User: The target is RelE, an addiction module toxin from Spirochaetota, and the binder is a nanobody.

Target sequence: MPTFEKQWKEANLSDDDLKDLEVFLCEHPEAGDLIQGTGGLRKLRWSIPGKGKSGGIRTLYVDFAAYEQIHMITCFRKANKESLSKAEKQSIKSLIDQIKDNLRKKRSSK

Starting nanobody: QVQLVETGGGLVQPGGSLRLSCTASGFSIIDFPMTWYRQAPGKQRELVAVINDSARYINYTDSVRGRFTISRDNTKNMVYLQMNSLKPEDTAVYYCNVGSSSSWGQGTQVTVSS

Where is the site?

Model: It spans a helix carrying the target's Phe24 and Glu27, a loop from His28 to Asp33, and a strand running through Arg45 and Trp46 toward the Pro49 loop. All structures and binding effects here are inferred by computation, not observed in experiments. Numbering is sequential along each chain and follows no antibody scheme. Each step mutates the nanobody's best design so far, called the reference, and is compared with it.

User: What does D31N/D53E do, in CDR1 and CDR2?

Model: Predicted affinity decreases, so the starting design remains the reference. There, the binder's Asp31 and Asp53 both form salt bridges with the target's Arg45. Neutralizing one acid and lengthening the other may disturb that pairing, but the variant has no reliable pose to show which mutation matters.

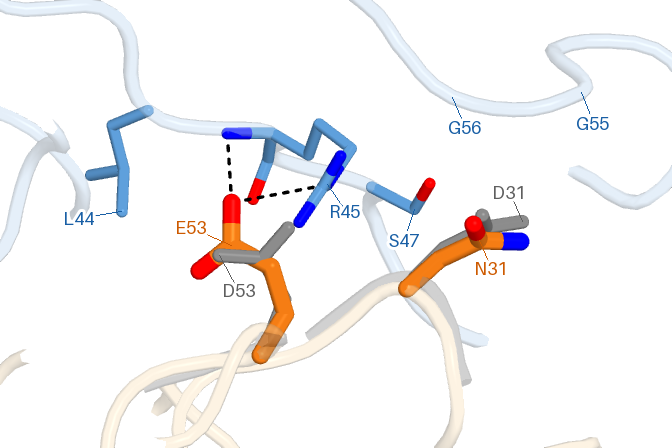
D31N/D53E near the target's Arg45, with old side chains in gray, new ones in orange and target residues in blue. Only one of the repeated predictions is pictured each time, with dashes for its possible hydrogen bonds; the discussion ignores those that don't recur across predictions.

User: And S28T/F32L, both in CDR1?

Model: Predicted affinity increases greatly, and this becomes the reference. Binder position 28 makes no lasting contact before or after. Phe32 lies against the target's Ser47, Ile48 and Pro49, whereas Leu32 keeps only Ser47. Elsewhere, Asp31 gains a salt bridge to the target's Arg58, and Ser100 trades a hydrogen bond to the target's Asp20 backbone for one to Glu27, while Asn52 loses its bond to the target's Asp33. The smaller leucine may let the loops settle differently, though neither mutation is tested alone.

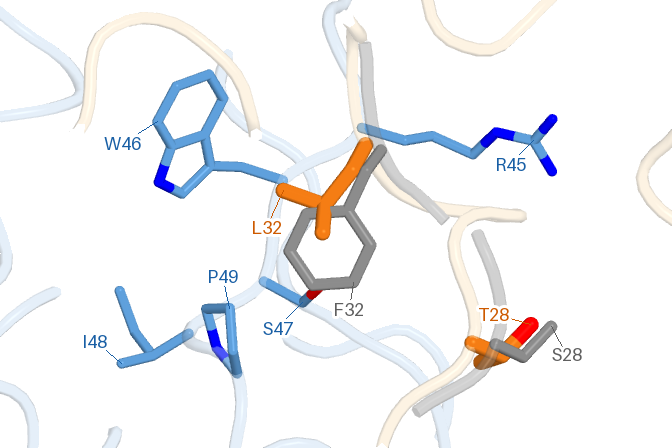
S28T/F32L with the target's Arg45 through Pro49.

User: What about T35Y, at the end of CDR1?

Model: It is predicted to be strongly deleterious and is dropped. The binder's Thr35 only grazes the target's Phe24, and the variant cannot be placed with confidence. There may be too little room for an aromatic ring.

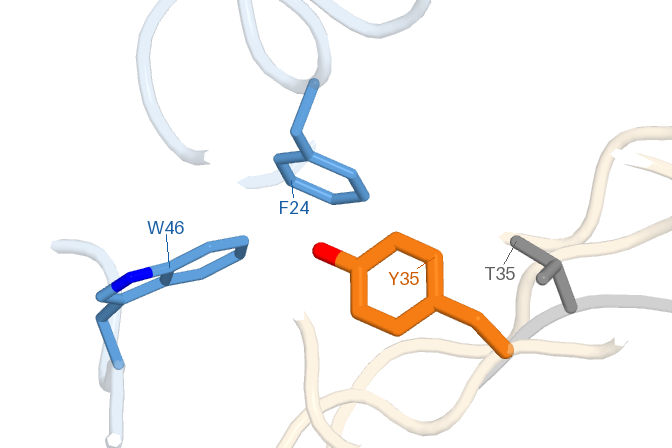
T35Y beside the target's Phe24 and Trp46.

User: How does D31N fare alone?

Model: Predicted affinity is about unchanged, and the reference keeps Asp31. That aspartate forms salt bridges with the target's Arg45 and Arg58. Asparagine gives these up but hydrogen-bonds to Arg58, still rests on Gly56, and pairs its backbone with Ser47 as well as Trp46. These neutral interactions seem to make up for the charge.

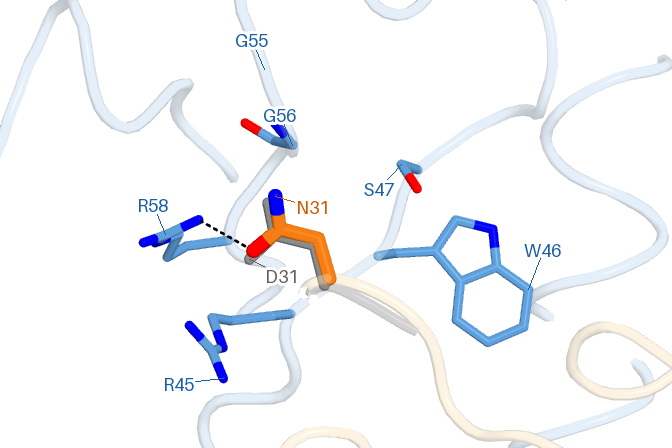
D31N among the target's Arg45, Trp46, Ser47, Gly56 and Arg58.

User: What happens with P33V/V98M, in CDR1 and CDR3?

Model: Predicted affinity decreases sharply, so neither is kept. The binder's Pro33 nestles against a hydrophobic patch formed by the target's Phe24, Leu44 and Trp46, while Val98 meets the target's Pro49. No dependable pose emerges for the variant. Losing proline's rigid ring or adding methionine's length could each spoil the fit.

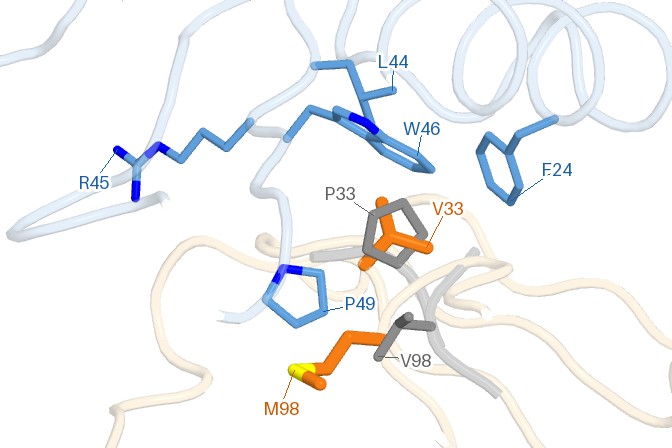
P33V/V98M with the target's Phe24, Leu44, Trp46 and Pro49.

User: And P33W/Y57I, in CDR1 and CDR2?

Model: The pair is predicted to be highly deleterious, and the reference stands. The binder's Tyr57 normally covers the target's His28, Glu30 and Ala31. The new contacts are uncertain, but tryptophan could overfill proline's place, and isoleucine lacks tyrosine's flat face.

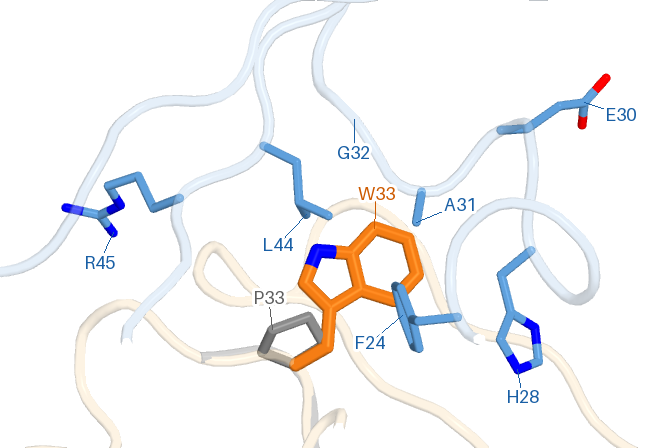
P33W, laid onto the earlier design's pose, near the target's Phe24, His28 and Leu44.

User: What does L32Y/R56S do in those same loops?

Model: It brings a large decrease in predicted affinity and is discarded. In the reference, Leu32 touches the target's Ser47, and Arg56 forms a salt bridge with the target's Asp33. With no trustworthy pose for the variant, either the bulkier ring or the lost charge might be responsible.

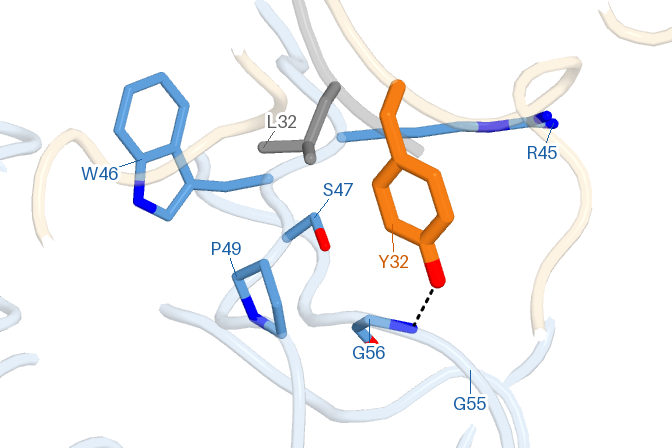
L32Y near the target's Trp46, Ser47 and Pro49.

User: What about D53E/R56S, both in CDR2?

Model: Predicted affinity increases, making this the new reference. Like Asp53, Glu53 lies against the target's Arg45, but a hydrogen bond to that residue's backbone replaces the salt bridge. Ser56 likewise swaps a salt bridge for a hydrogen bond with the target's Asp33, and the backbone of the binder's Ile30 gains a bond to Arg45. Glutamate's longer reach may help, though the credit cannot be divided. Since Ser56 is tolerated here, Tyr32 looks the likelier problem in the previous step.

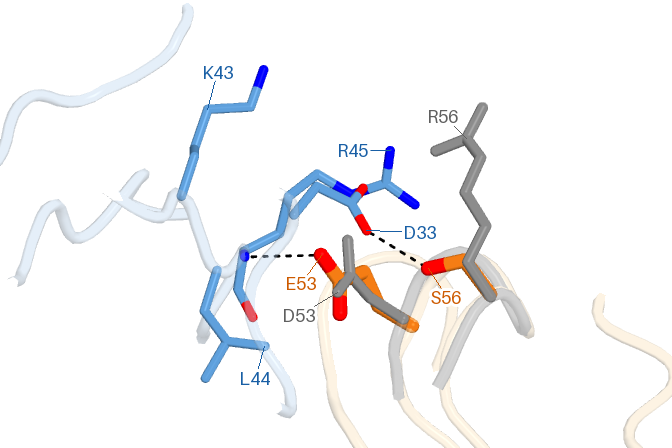
D53E/R56S with the target's Asp33, Lys43, Leu44 and Arg45.

User: How does S100A in CDR3 compare?

Model: It is predicted to be neutral, so Ser100 stays. In this reference the serine leans on the target's Val23, and alanine touches both Val23 and Phe24. The hydroxyl appears dispensable against this helix.

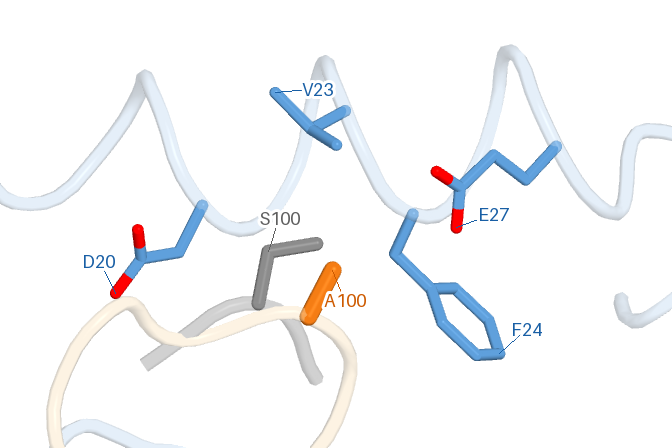
S100A facing the target's Asp20, Val23, Phe24 and Glu27.

User: And P33V/V50L, in CDR1 and CDR2?

Model: Predicted affinity decreases steeply, and both are rejected. The binder's Val50 sits against the target's Phe24 and His28, sharing Phe24 with Pro33. The variant has no well-defined placement, perhaps because larger side chains crowd that ring. Every Pro33 replacement so far fares badly, but always alongside another mutation.

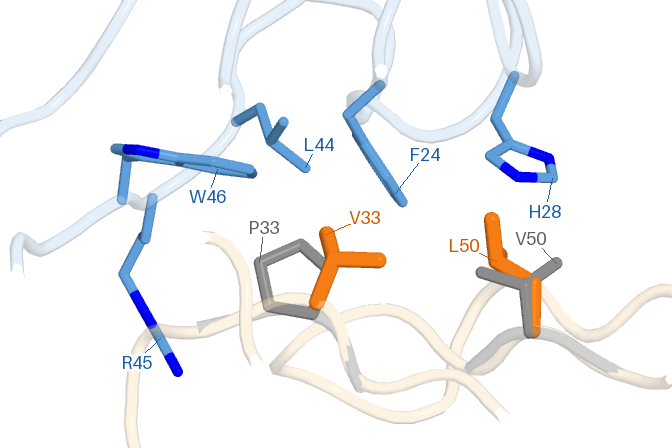
P33V/V50L, laid onto the earlier design's pose, with the target's Phe24, His28, Leu44 and Trp46.

User: What does Y57K do?

Model: It is predicted to be strongly deleterious, so Tyr57 remains. A flexible, charged chain replaces the ring lying across the target's His28, Glu30 and Ala31, and the pose becomes uncertain. Any attraction to Glu30 apparently cannot replace that broad packing surface.

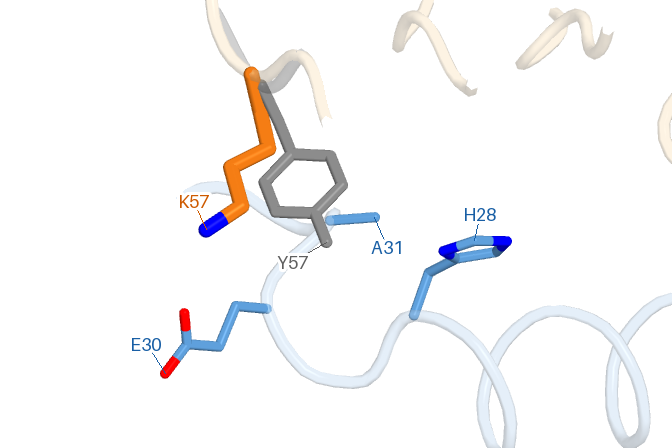
Y57K, laid onto the earlier design's pose, beside the target's His28, Glu30 and Ala31.

User: What about S101H in CDR3?

Model: Predicted affinity holds about level, and the reference is unchanged. The binder's Ser101 just brushes the target's Asp20, whereas histidine hydrogen-bonds to Glu27. A surface hydrogen bond may gain little because it displaces bonds to water.

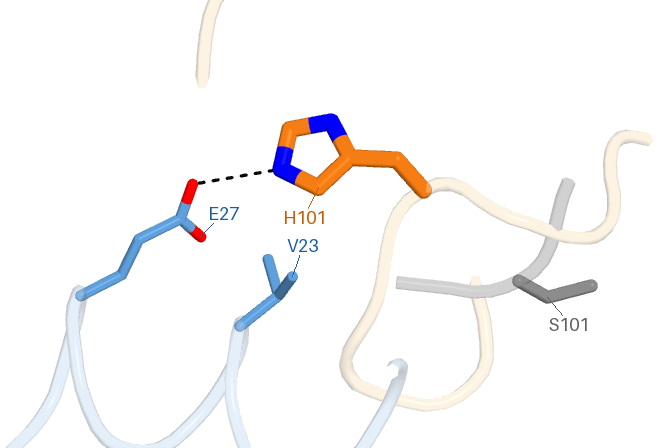
S101H, with the old binder laid onto the new pose, near the target's Val23 and Glu27.

User: And F27R in CDR1?

Model: A large decrease in predicted affinity rules it out. The binder's Phe27 rests on the target's Pro49, and aromatic rings often pair well with proline. Arginine yields no reliable pose, plausibly because it loses that packing or unsettles CDR1.

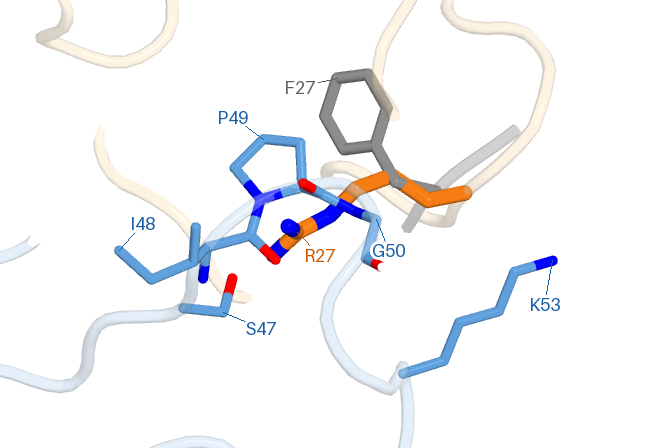
F27R, laid onto the earlier design's pose, near the target's Pro49, Gly50 and Lys53.

User: How does Y57L fare?

Model: Predicted affinity decreases greatly, so tyrosine is retained. Its contacts with the target's His28, Glu30 and Ala31 give way to an unresolved arrangement. Leucine is hydrophobic, which suggests that this position also needs a ring's breadth or flatness.

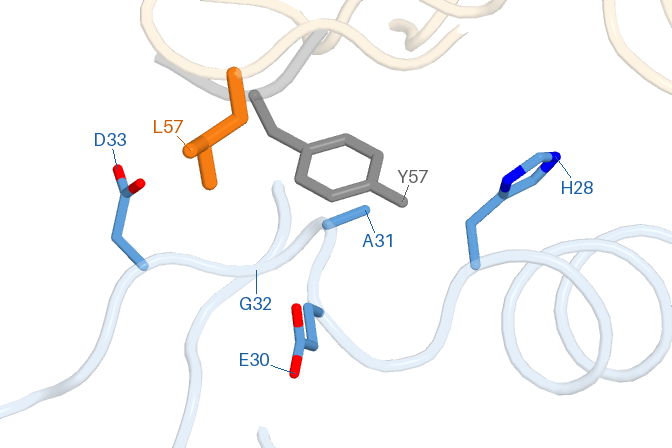
Y57L, laid onto the earlier design's pose, with the target's His28 and Glu30 through Asp33.

User: What does S102P do in CDR3?

Model: It is predicted to be beneficial and joins the reference. Neither serine nor proline makes a lasting target contact here, but the binder's framework residue Trp104 now reaches the target's Pro49. Proline restricts the backbone, so it may act indirectly by shaping CDR3.

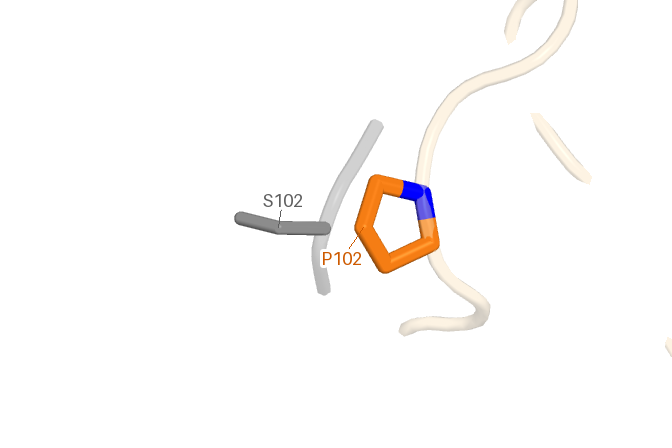
S102P, with the old binder laid onto the new pose and no target residue close enough to draw.

User: And F27L?

Model: This mutation is predicted to be highly deleterious, and Phe27 stays. With its ring gone from the target's Pro49, the binder finds no convincing placement. Since leucine and arginine both fare poorly, aromatic shape probably matters beyond simple hydrophobicity.

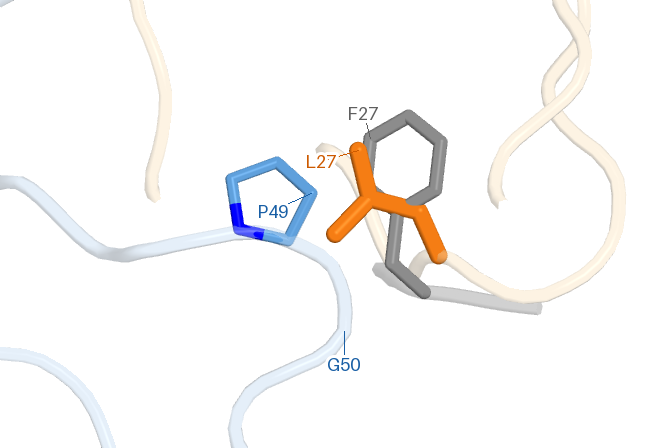
F27L, laid onto the earlier design's pose, beside the target's Pro49 and Gly50.

User: What about Y57W?

Model: Predicted affinity is essentially the same, so the reference keeps Tyr57. Tryptophan covers the same target residues, His28, Glu30 and Ala31. Set beside lysine and leucine, it suggests that an aromatic face matters more than tyrosine's hydroxyl.

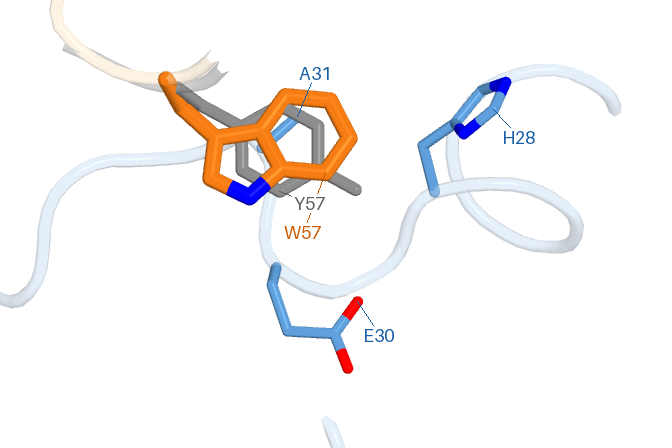
Y57W with the target's His28, Glu30 and Ala31.

User: How does L32T/S100G compare, in CDR1 and CDR3?

Model: Predicted affinity decreases, and neither is adopted. In this reference, Leu32 fits against the target's Trp46, Ser47 and Pro49, while Ser100 meets the target's Phe24 and hydrogen-bonds to Glu27. Threonine and glycine only skim the surface. The binder's Asp31 also loses the target's Gly56, and Trp104 loses Pro49. The smaller side chains seem to loosen the interface, though their effects cannot be separated.

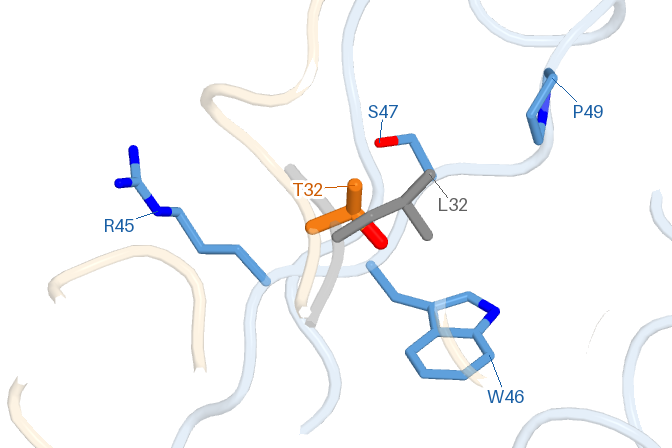
L32T near the target's Arg45, Trp46, Ser47 and Pro49.

User: Which design is best overall?

Model: It carries S28T/F32L/D53E/R56S/S102P. Its predicted affinity is far above that of the starting design, and its interface is modelled with confidence.

Final sequence: QVQLVETGGGLVQPGGSLRLSCTASGFTIIDLPMTWYRQAPGKQRELVAVINESASYINYTDSVRGRFTISRDNTKNMVYLQMNSLKPEDTAVYYCNVGSSPSWGQGTQVTVSS

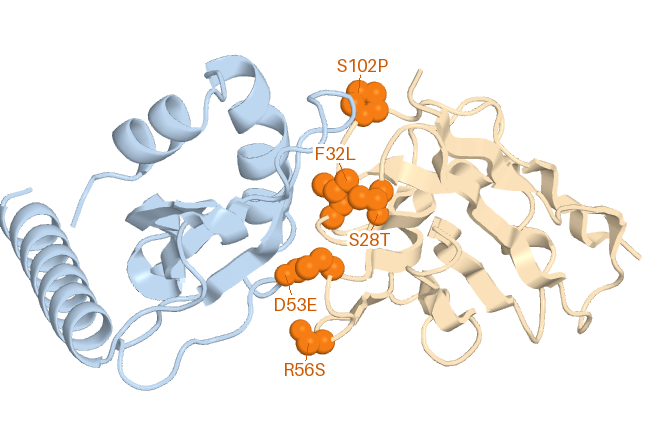
The whole final complex, with the target in pale blue, the binder in pale orange and side chains that differ from the start as orange spheres.

User: What does this target want from a binder?

Model: The predictions most clearly favor aromatic side chains at binder positions 27 and 57: phenylalanine on the target's Pro49, and tyrosine or tryptophan across its His28, Glu30 and Ala31. They also favor keeping the compact Pro33 and Val50 around the target's Phe24, and a medium-sized leucine at binder position 32, although that evidence comes from paired mutations.

Among polar contacts, the favored design pairs the backbone of binder residue 31, either aspartate or asparagine, with the target's Trp46 and Ser47. Its Glu53 and Ser56 hydrogen-bond to the target's Arg45 and Asp33 respectively, so preserving every salt bridge seems unnecessary. In CDR3, proline is favored at 102, serine or alanine serves at 100, and histidine at 101 adds nothing clear.

The predictions argue against leucine or a long positive side chain at binder positions 27 and 57, against a bulky ring at 35 and, less certainly, against replacing Pro33 or shrinking residues 32 and 100 together.